How does a nanobody hold a surface that is partly greasy and partly charged? The target here, a TusA family sulfurtransferase from the Terrabacteria group, offers a helix and neighboring strands where aromatic rings, prolines and leucines lie beside arginines and glutamates. A binder has to cover the nonpolar parts without leaving buried polar groups short of partners. No experiment lies behind what follows: the structures and the effects on binding are all computed predictions.

The target sequence is: MTGPSAPAAVLDNRSAPCAIGLIRAAERVRALAPGQELEVLSRDRFAPYEVPLWAERDGHALLAQERTGLWPRRYWRFRIRRG

The starting nanobody, numbered sequentially along its chain, is: QVQLQESGGGLVQAGGSLRLSCAASGNILSIRHEGWYRQAPGKERELVAGIDSDGDTVYADSVKGRFTISRDNAKNTVYLQMNSLKPEDTAVYYCAVVGRSRSSGGIWRKYWGQGTQVTVSS

Backbone model:
Amino acid sequence: MTGPSAPAAVLDNRSAPCAIGLIRAAERVRALAPGQELEVLSRDRFAPYEVPLWAERDGHALLAQERTGLWPRRYWRFRIRRG
Amino acid sequence: QVQLQESGGGLVQAGGSLRLSCAASGNILSIRHEGWYRQAPGKERELVAGIDSDGDTVYADSVKGRFTISRDNAKNTVYLQMNSLKPEDTAVYYCAVVGRSRSSGGIWRKYWGQGTQVTVSS
Repeated sequence: MTGPSAPAAVLDNRSAPCAIGLIRAAERVRALAPGQELEVLSRDRFAPYEVPLWAERDGHALLAQERTGLWPRRYWRFRIRRG
Repeated sequence: QVQLQESGGGLVQAGGSLRLSCAASGNILSIRHEGWYRQAPGKERELVAGIDSDGDTVYADSVKGRFTISRDNAKNTVYLQMNSLKPEDTAVYYCAVVGRSRSSGGIWRKYWGQGTQVTVSS
């Protein structure tokens, strides 16, 4: 019953700078119910450091973080559970 | 469980240097990103420097050219060399990692150290 599930929302920040992407993530996660998941996509080199910091600061959980996509257009994928 | 221990903080005069260390211990399966963050009184915690598993580094603009992050993989230890320190560098410095452990069931999680105070006097 607890296998991988699709996130409730996907936010594609791959064309946004990290600061703008975090504003968008905060807005989008507020539309979710606690326990629901937001997937955030980013290419910003600061994202692996800033997305987890933002999530913890705002009371959310980082469930997964991975580098994916094909070279040279690799990107980060984060799964965040609203707290 | 993963534990992080910072050391190397203290009081230093402006223009001086300090070297922070962060040793990771516990049942660590892998570490992906290691970083130093800092929090001054009344301010939000901010990224100072980061290093990934490929050795690629990032730095906040305010510390570029003065701070250097490095890693000793054999010791599971990350360092922050801080040169040309300024009073505005005064903060509690935290190390953090995004990693996996047996106790996390192999799930990537962020782990924080307890912090070490750095005070730069004029």

At the outset, the binder's His33, Leu47 and Val58 gather around target Tyr49, while its framework residues Tyr37, Glu44 and Trp112 meet the helix near target Leu53, Glu56 and Arg57. Each variant makes one or more swaps in the binder and is compared with the parent sequence, the best design up to that point.

What does Val58→Leu do in CDR2? The modelled interaction gets weaker. Valine rests against target Arg45, Phe46 and Tyr49, whereas the leucine variant cannot be placed on the target with confidence. Both side chains are nonpolar, so shape is the likely issue: leucine is longer and branches farther from the backbone. Val58 stays.

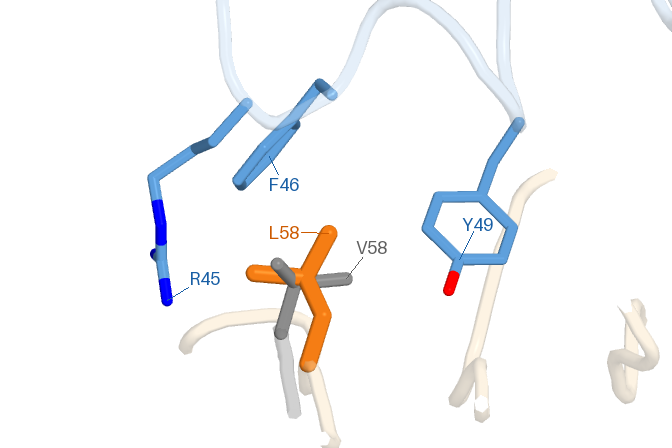
Val58→Leu beside target Arg45, Phe46 and Tyr49, with the old side chain gray, the new one orange and target residues blue. In every panel, a dashed line is a polar contact in that particular model; only those that persist from model to model count as bonds in the text.

How does Arg32→Asn + Lys110→Ile fare? The pair is predicted to strengthen binding. In CDR1, Arg32 hydrogen-bonds to the backbone of target Gln65 and leans on Trp76, both of which asparagine only grazes. In CDR3, lysine touches target Pro52, and isoleucine covers Leu53 as well. A hydrocarbon side chain plausibly suits that nonpolar patch, although neither swap can be credited separately. Both enter the parent sequence.

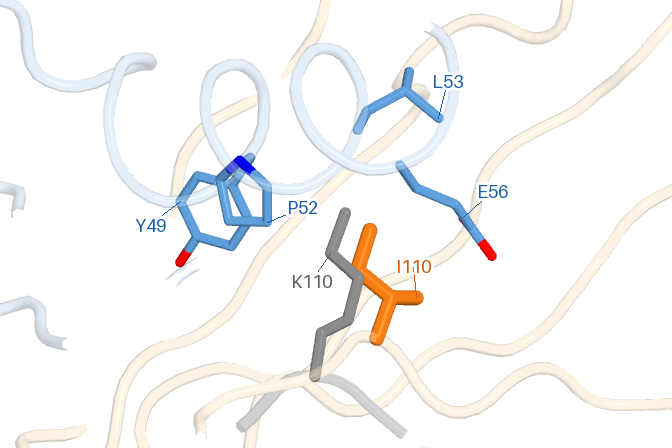
Lys110→Ile with target Tyr49, Pro52, Leu53 and Glu56.

What happens with His33→Phe in CDR1? By the model, this variant is far less likely to bind, and no reliable complex emerges. Histidine lies against target Pro48, Tyr49 and Trp76 and hydrogen-bonds to Gln65. Phenylalanine keeps an aromatic ring but has no polar atom in its side chain, which may matter in this spot. The swap is dropped.

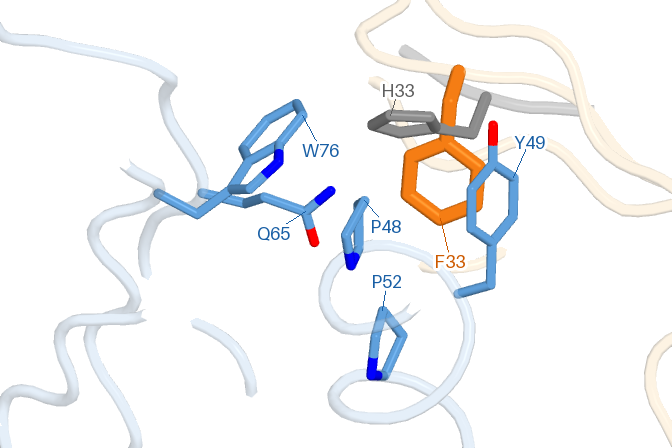
His33→Phe among target Pro48, Tyr49, Pro52, Gln65 and Trp76.

And Ile51→Leu, in CDR2? Predicted binding is about the same. This residue hydrogen-bonds to target Tyr49 through its backbone, which leucine does equally well. Elsewhere, binder Ile110 shifts from target Pro52 and Leu53 to Glu56, with no clear net effect. The parent sequence keeps Ile51.

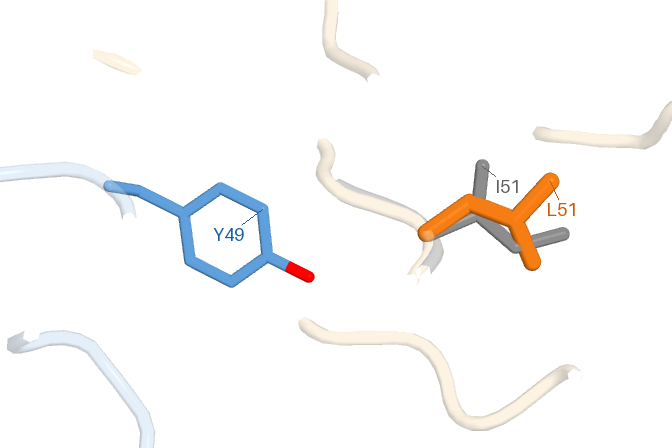
Ile51→Leu next to target Tyr49.

What comes of Val98→Ile in CDR3? The swap is computed to be favorable. Valine touches target Pro52, and isoleucine, larger by one carbon, also reaches Tyr49. The added nonpolar contact probably accounts for the gain, which comes even though binder Asp52 loses its backbone hydrogen bond to target Tyr49. Ile98 is carried forward.

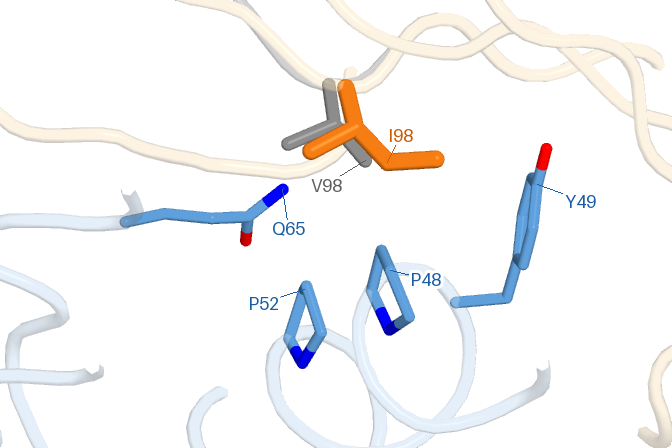
Val98→Ile with target Pro48, Tyr49, Pro52 and Gln65.

How does CDR2 respond to Ile51→Phe + Tyr59→Met? The modelled interaction hardly changes. Phe51 retains the backbone hydrogen bond to target Tyr49, and Met59, like the tyrosine it replaces, only brushes target Phe46. Neither side chain seems to do much at the interface, and neither swap is kept.

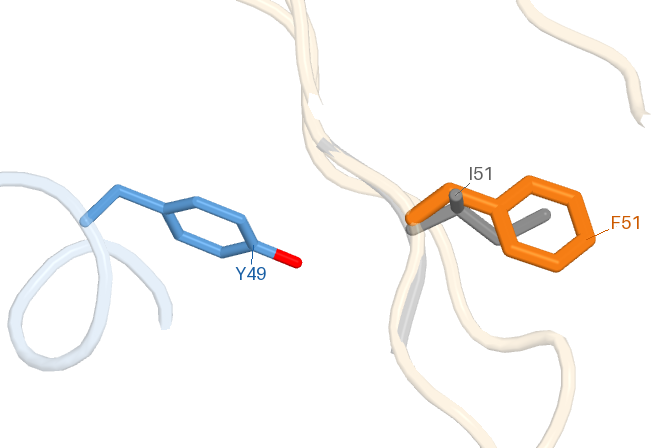
Ile51→Phe next to target Tyr49.

What about Gly50→Trp + Ile110→Val? This combination is predicted to weaken binding greatly, and it yields no trustworthy arrangement on the target. Gly50, in CDR2, sits at the edge of target Tyr49, where a bulky indole may not fit. Valine also shortens the side chain that covers target Pro52 and Leu53. Either swap could be responsible, and both are discarded.

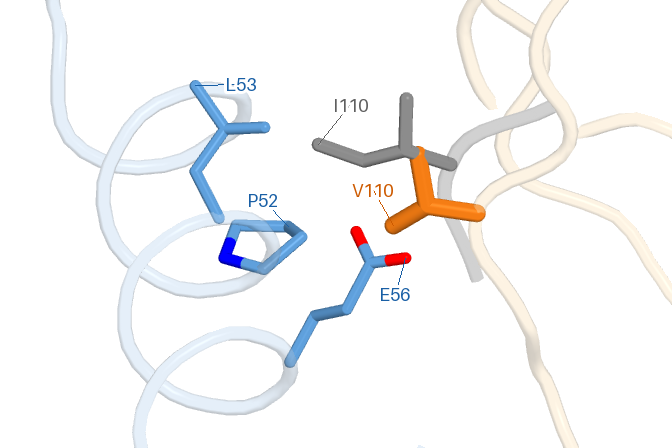
Ile110→Val near target Pro52, Leu53 and Glu56.

Where does Gly50→Ile + Ile107→Phe lead? The modelled interaction gets much weaker, and the binder's position becomes uncertain. In the parent sequence, Ile107 of CDR3 rests on target Leu63, and a rigid ring may fit there poorly. Both variants that enlarge Gly50 fare badly, which suggests crowding near target Tyr49, but each carries a second swap that clouds the inference. The parent sequence stands.

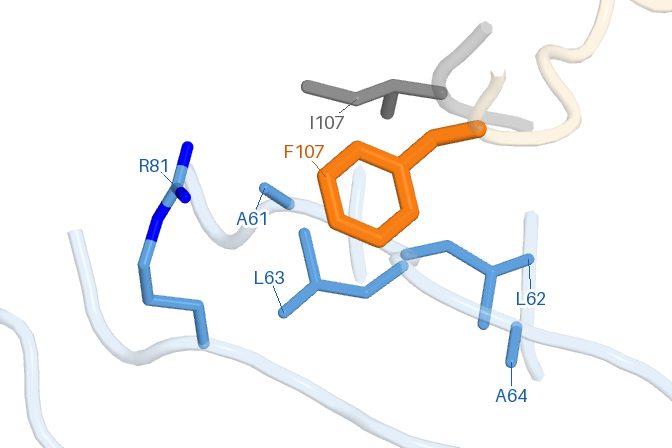
Ile107→Phe, laid onto the parent's pose, with target Ala61, Leu62, Leu63, Ala64 and Arg81.

What is the effect of Thr57→Ala + Trp108→Phe? The computed result is essentially neutral. In CDR2, Ala57 keeps the backbone hydrogen bond to target Arg45. In CDR3, Phe108 preserves tryptophan's backbone-to-backbone bond with target Leu62 and its contacts with Leu62, Ala64 and Gln65, so the smaller ring appears sufficient. Binder Asp52 also regains its bond to target Tyr49. The pair is not adopted.

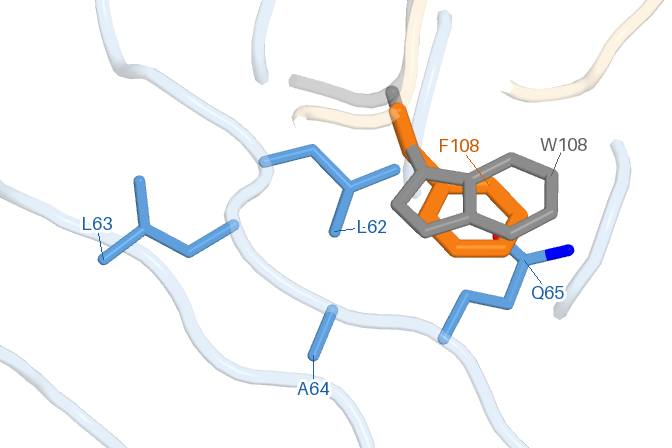
Trp108→Phe along target Leu62, Leu63, Ala64 and Gln65.

How does Glu34→Leu play out in CDR1? By the model, binding is about as likely as before. Glutamate and leucine both make only glancing contact with target Tyr49, so trading a charge for a hydrocarbon probably changes little that the target encounters. Glu34 remains.

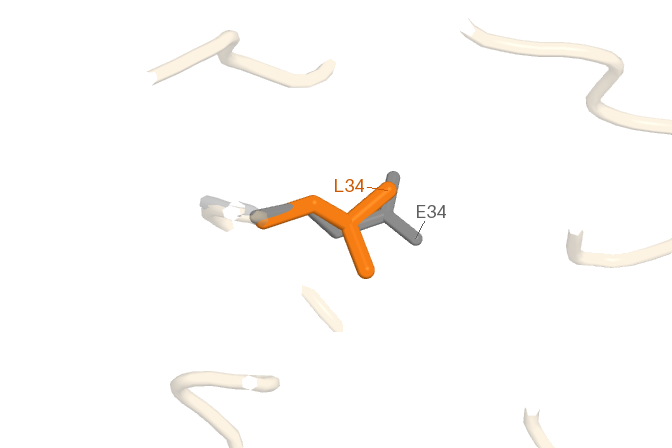
Glu34→Leu, with no target residue close enough to be drawn.

What follows from Ile98→Thr? The swap is computed to be unfavorable. Threonine still touches target Pro52 but no longer reaches Tyr49. It is about the size of the earlier valine and adds a hydroxyl to a nonpolar setting, so both reach and polarity may count against it. Isoleucine holds its place.

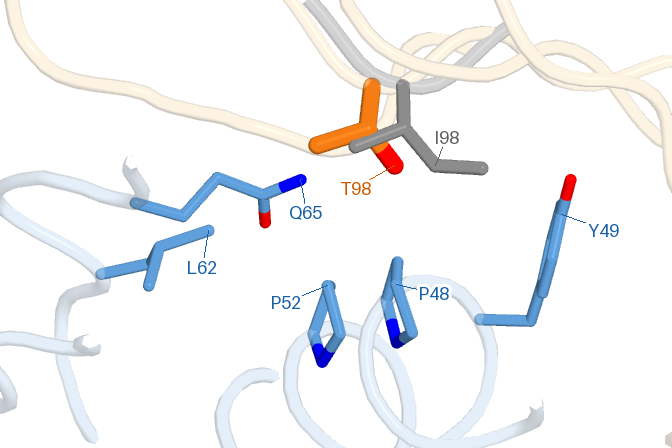
Ile98→Thr with target Pro48, Tyr49, Pro52, Leu62 and Gln65.

What does the model make of His33→Tyr + Tyr59→Val? The predicted interaction gets stronger. Tyr33 keeps histidine's contacts with target Pro48 and Tyr49 and hydrogen-bonds to Trp76 instead of Gln65, while position 59 still only skims target Phe46. Binder Leu47 gains contact with target Glu50, and binder Asp52 recovers its backbone bond to Tyr49. Set beside the phenylalanine result, this suggests that position 33 suits a ring able to hydrogen-bond, though Val59 may share the credit. Both swaps join the parent sequence.

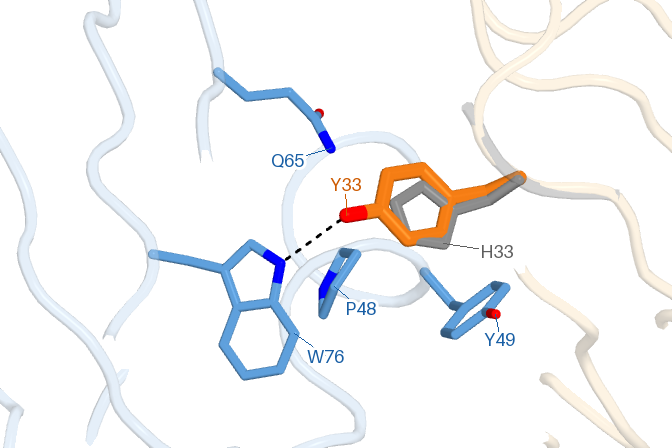
His33→Tyr among target Pro48, Tyr49, Gln65 and Trp76.

How does Thr57→Gln compare? Predicted binding stays roughly level. Like threonine and alanine, glutamine hydrogen-bonds to target Arg45 through its backbone, so the side chain appears to matter little. Thr57 is retained.

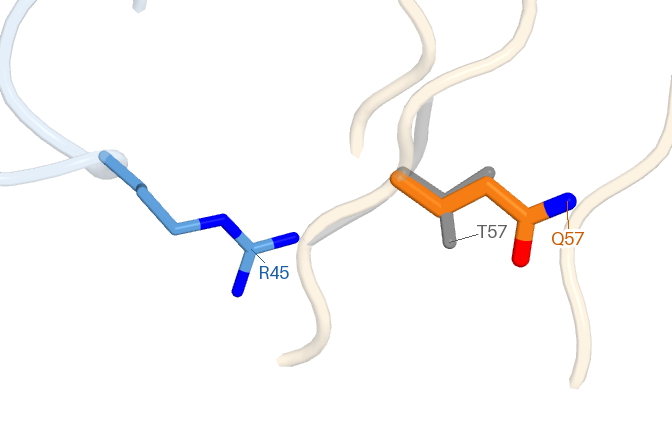
Thr57→Gln next to target Arg45.

What does Asp52→Pro bring to CDR2? It is predicted to weaken binding. The backbone hydrogen bond to target Tyr49 gives way to a faint touch, and binder Leu47 leaves target Glu50, although binder Tyr33 gains contact with Gln65. An earlier parent managed without that bond, so its loss may be only part of the story. Proline, which lacks a backbone NH and restricts the chain, may also distort the loop. Aspartate stays.

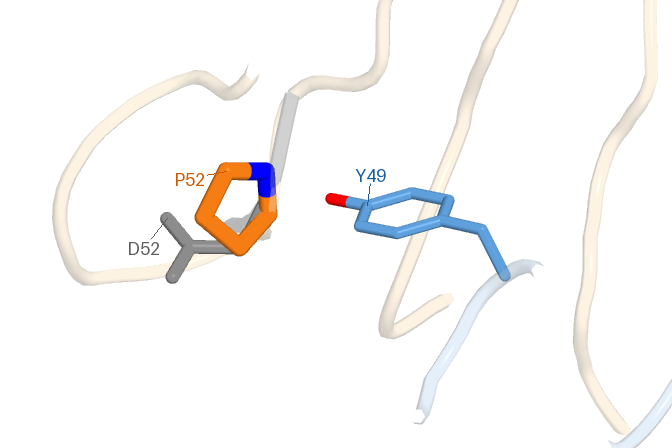
Binder Asp52→Pro beside target Tyr49.

What results from Glu34→Asp + Ile98→Asn? This variant is less likely to bind, by the model. Asp34 remains marginal to target Tyr49, while Asn98 trades isoleucine's contact with Tyr49 and Pro52 for light touches on Pro52, Leu62 and Gln65. Binder Ile107 and Ile110 pick up contacts with target Ala61 and Glu56, respectively, but Tyr33 loses its bond to target Trp76, and binder Glu44 and Leu47 lose some packing. A polar residue at 98 is the likelier cause, as the threonine variant suggests, though it is not isolated here. Neither swap is kept.

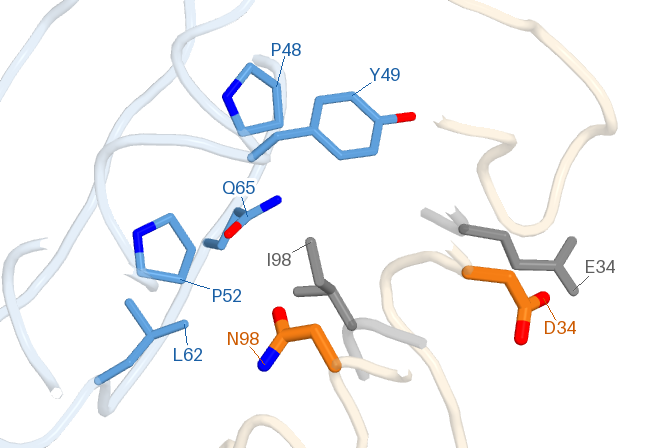
Ile98→Asn and Glu34→Asp with target Pro48, Tyr49, Pro52, Leu62 and Gln65.

How does Val59→Tyr + Ile110→Arg turn out? The pair is computed to be strongly unfavorable. Tyr59 only grazes target Arg45 and Phe46. Arg110 forms a salt bridge with target Glu56 but abandons Pro52 and Leu53. Binder Ile107 loses target Leu63, Trp108 loses its backbone bond with target Leu62, and Tyr33 exchanges its hydrogen bond to target Trp76 for packing against Trp76 and Gln65. Since earlier parents carry Tyr59, suspicion falls mainly on the arginine, whose exposed ion pair may not repay a disturbed CDR3. Both swaps are set aside.

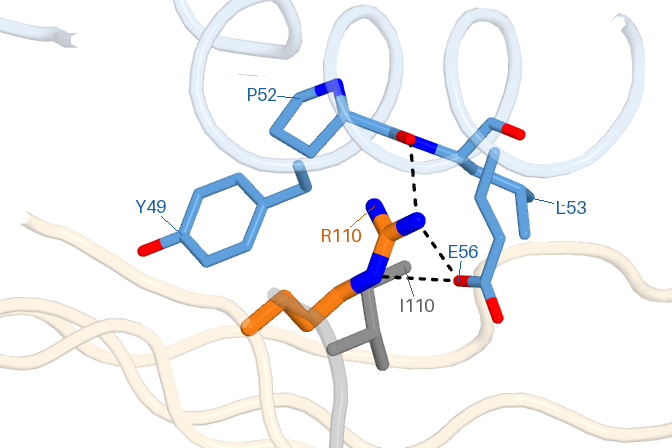
Ile110→Arg with target Tyr49, Pro52, Leu53 and Glu56.

The best design overall carries Arg32→Asn + His33→Tyr + Tyr59→Val + Val98→Ile + Lys110→Ile. It is predicted to bind far better than the starting nanobody, and its interface is modelled with confidence.

Its sequence is: QVQLQESGGGLVQAGGSLRLSCAASGNILSINYEGWYRQAPGKERELVAGIDSDGDTVVADSVKGRFTISRDNAKNTVYLQMNSLKPEDTAVYYCAVIGRSRSSGGIWRIYWGQGTQVTVSS

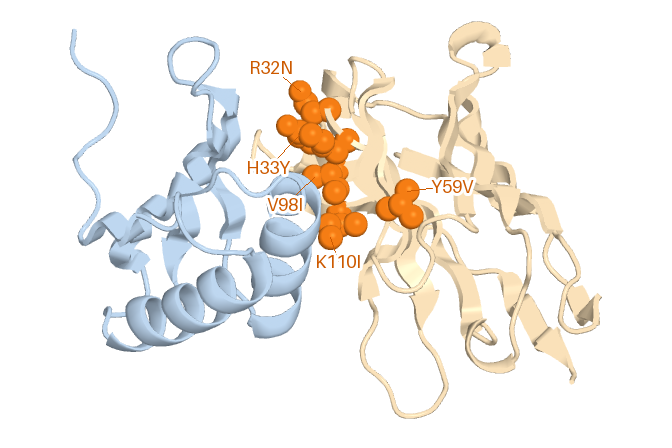
The whole final complex, with the target pale blue, the binder pale orange and side chains that differ from the start as orange spheres.

So what does this target want from a binder? The predictions favor nonpolar cover for target Tyr49, Pro52 and Leu53, supplied by isoleucines at binder positions 98 and 110, along with a compact valine at 58 and a hydrogen-bonding ring at 33. Along the target's strand, the favored design has isoleucine at 107 and an aromatic residue at 108. Binder Tyr37, Glu44, Arg45, Leu47 and Trp112 engage the helix from the framework, including a salt bridge from Glu44 to target Arg57, though no variant tests them. Binder positions 51 and 57 work through the backbone and accept several side chains, and 34 and 59 lie at the margin.

The predictions argue against leucine at binder position 58, phenylalanine at 33, proline at 52 and polar residues at 98. With less certainty, because these swaps come only in pairs, they also discourage bulk at 50 and an arginine at 110 that gives up nonpolar contact for a salt bridge.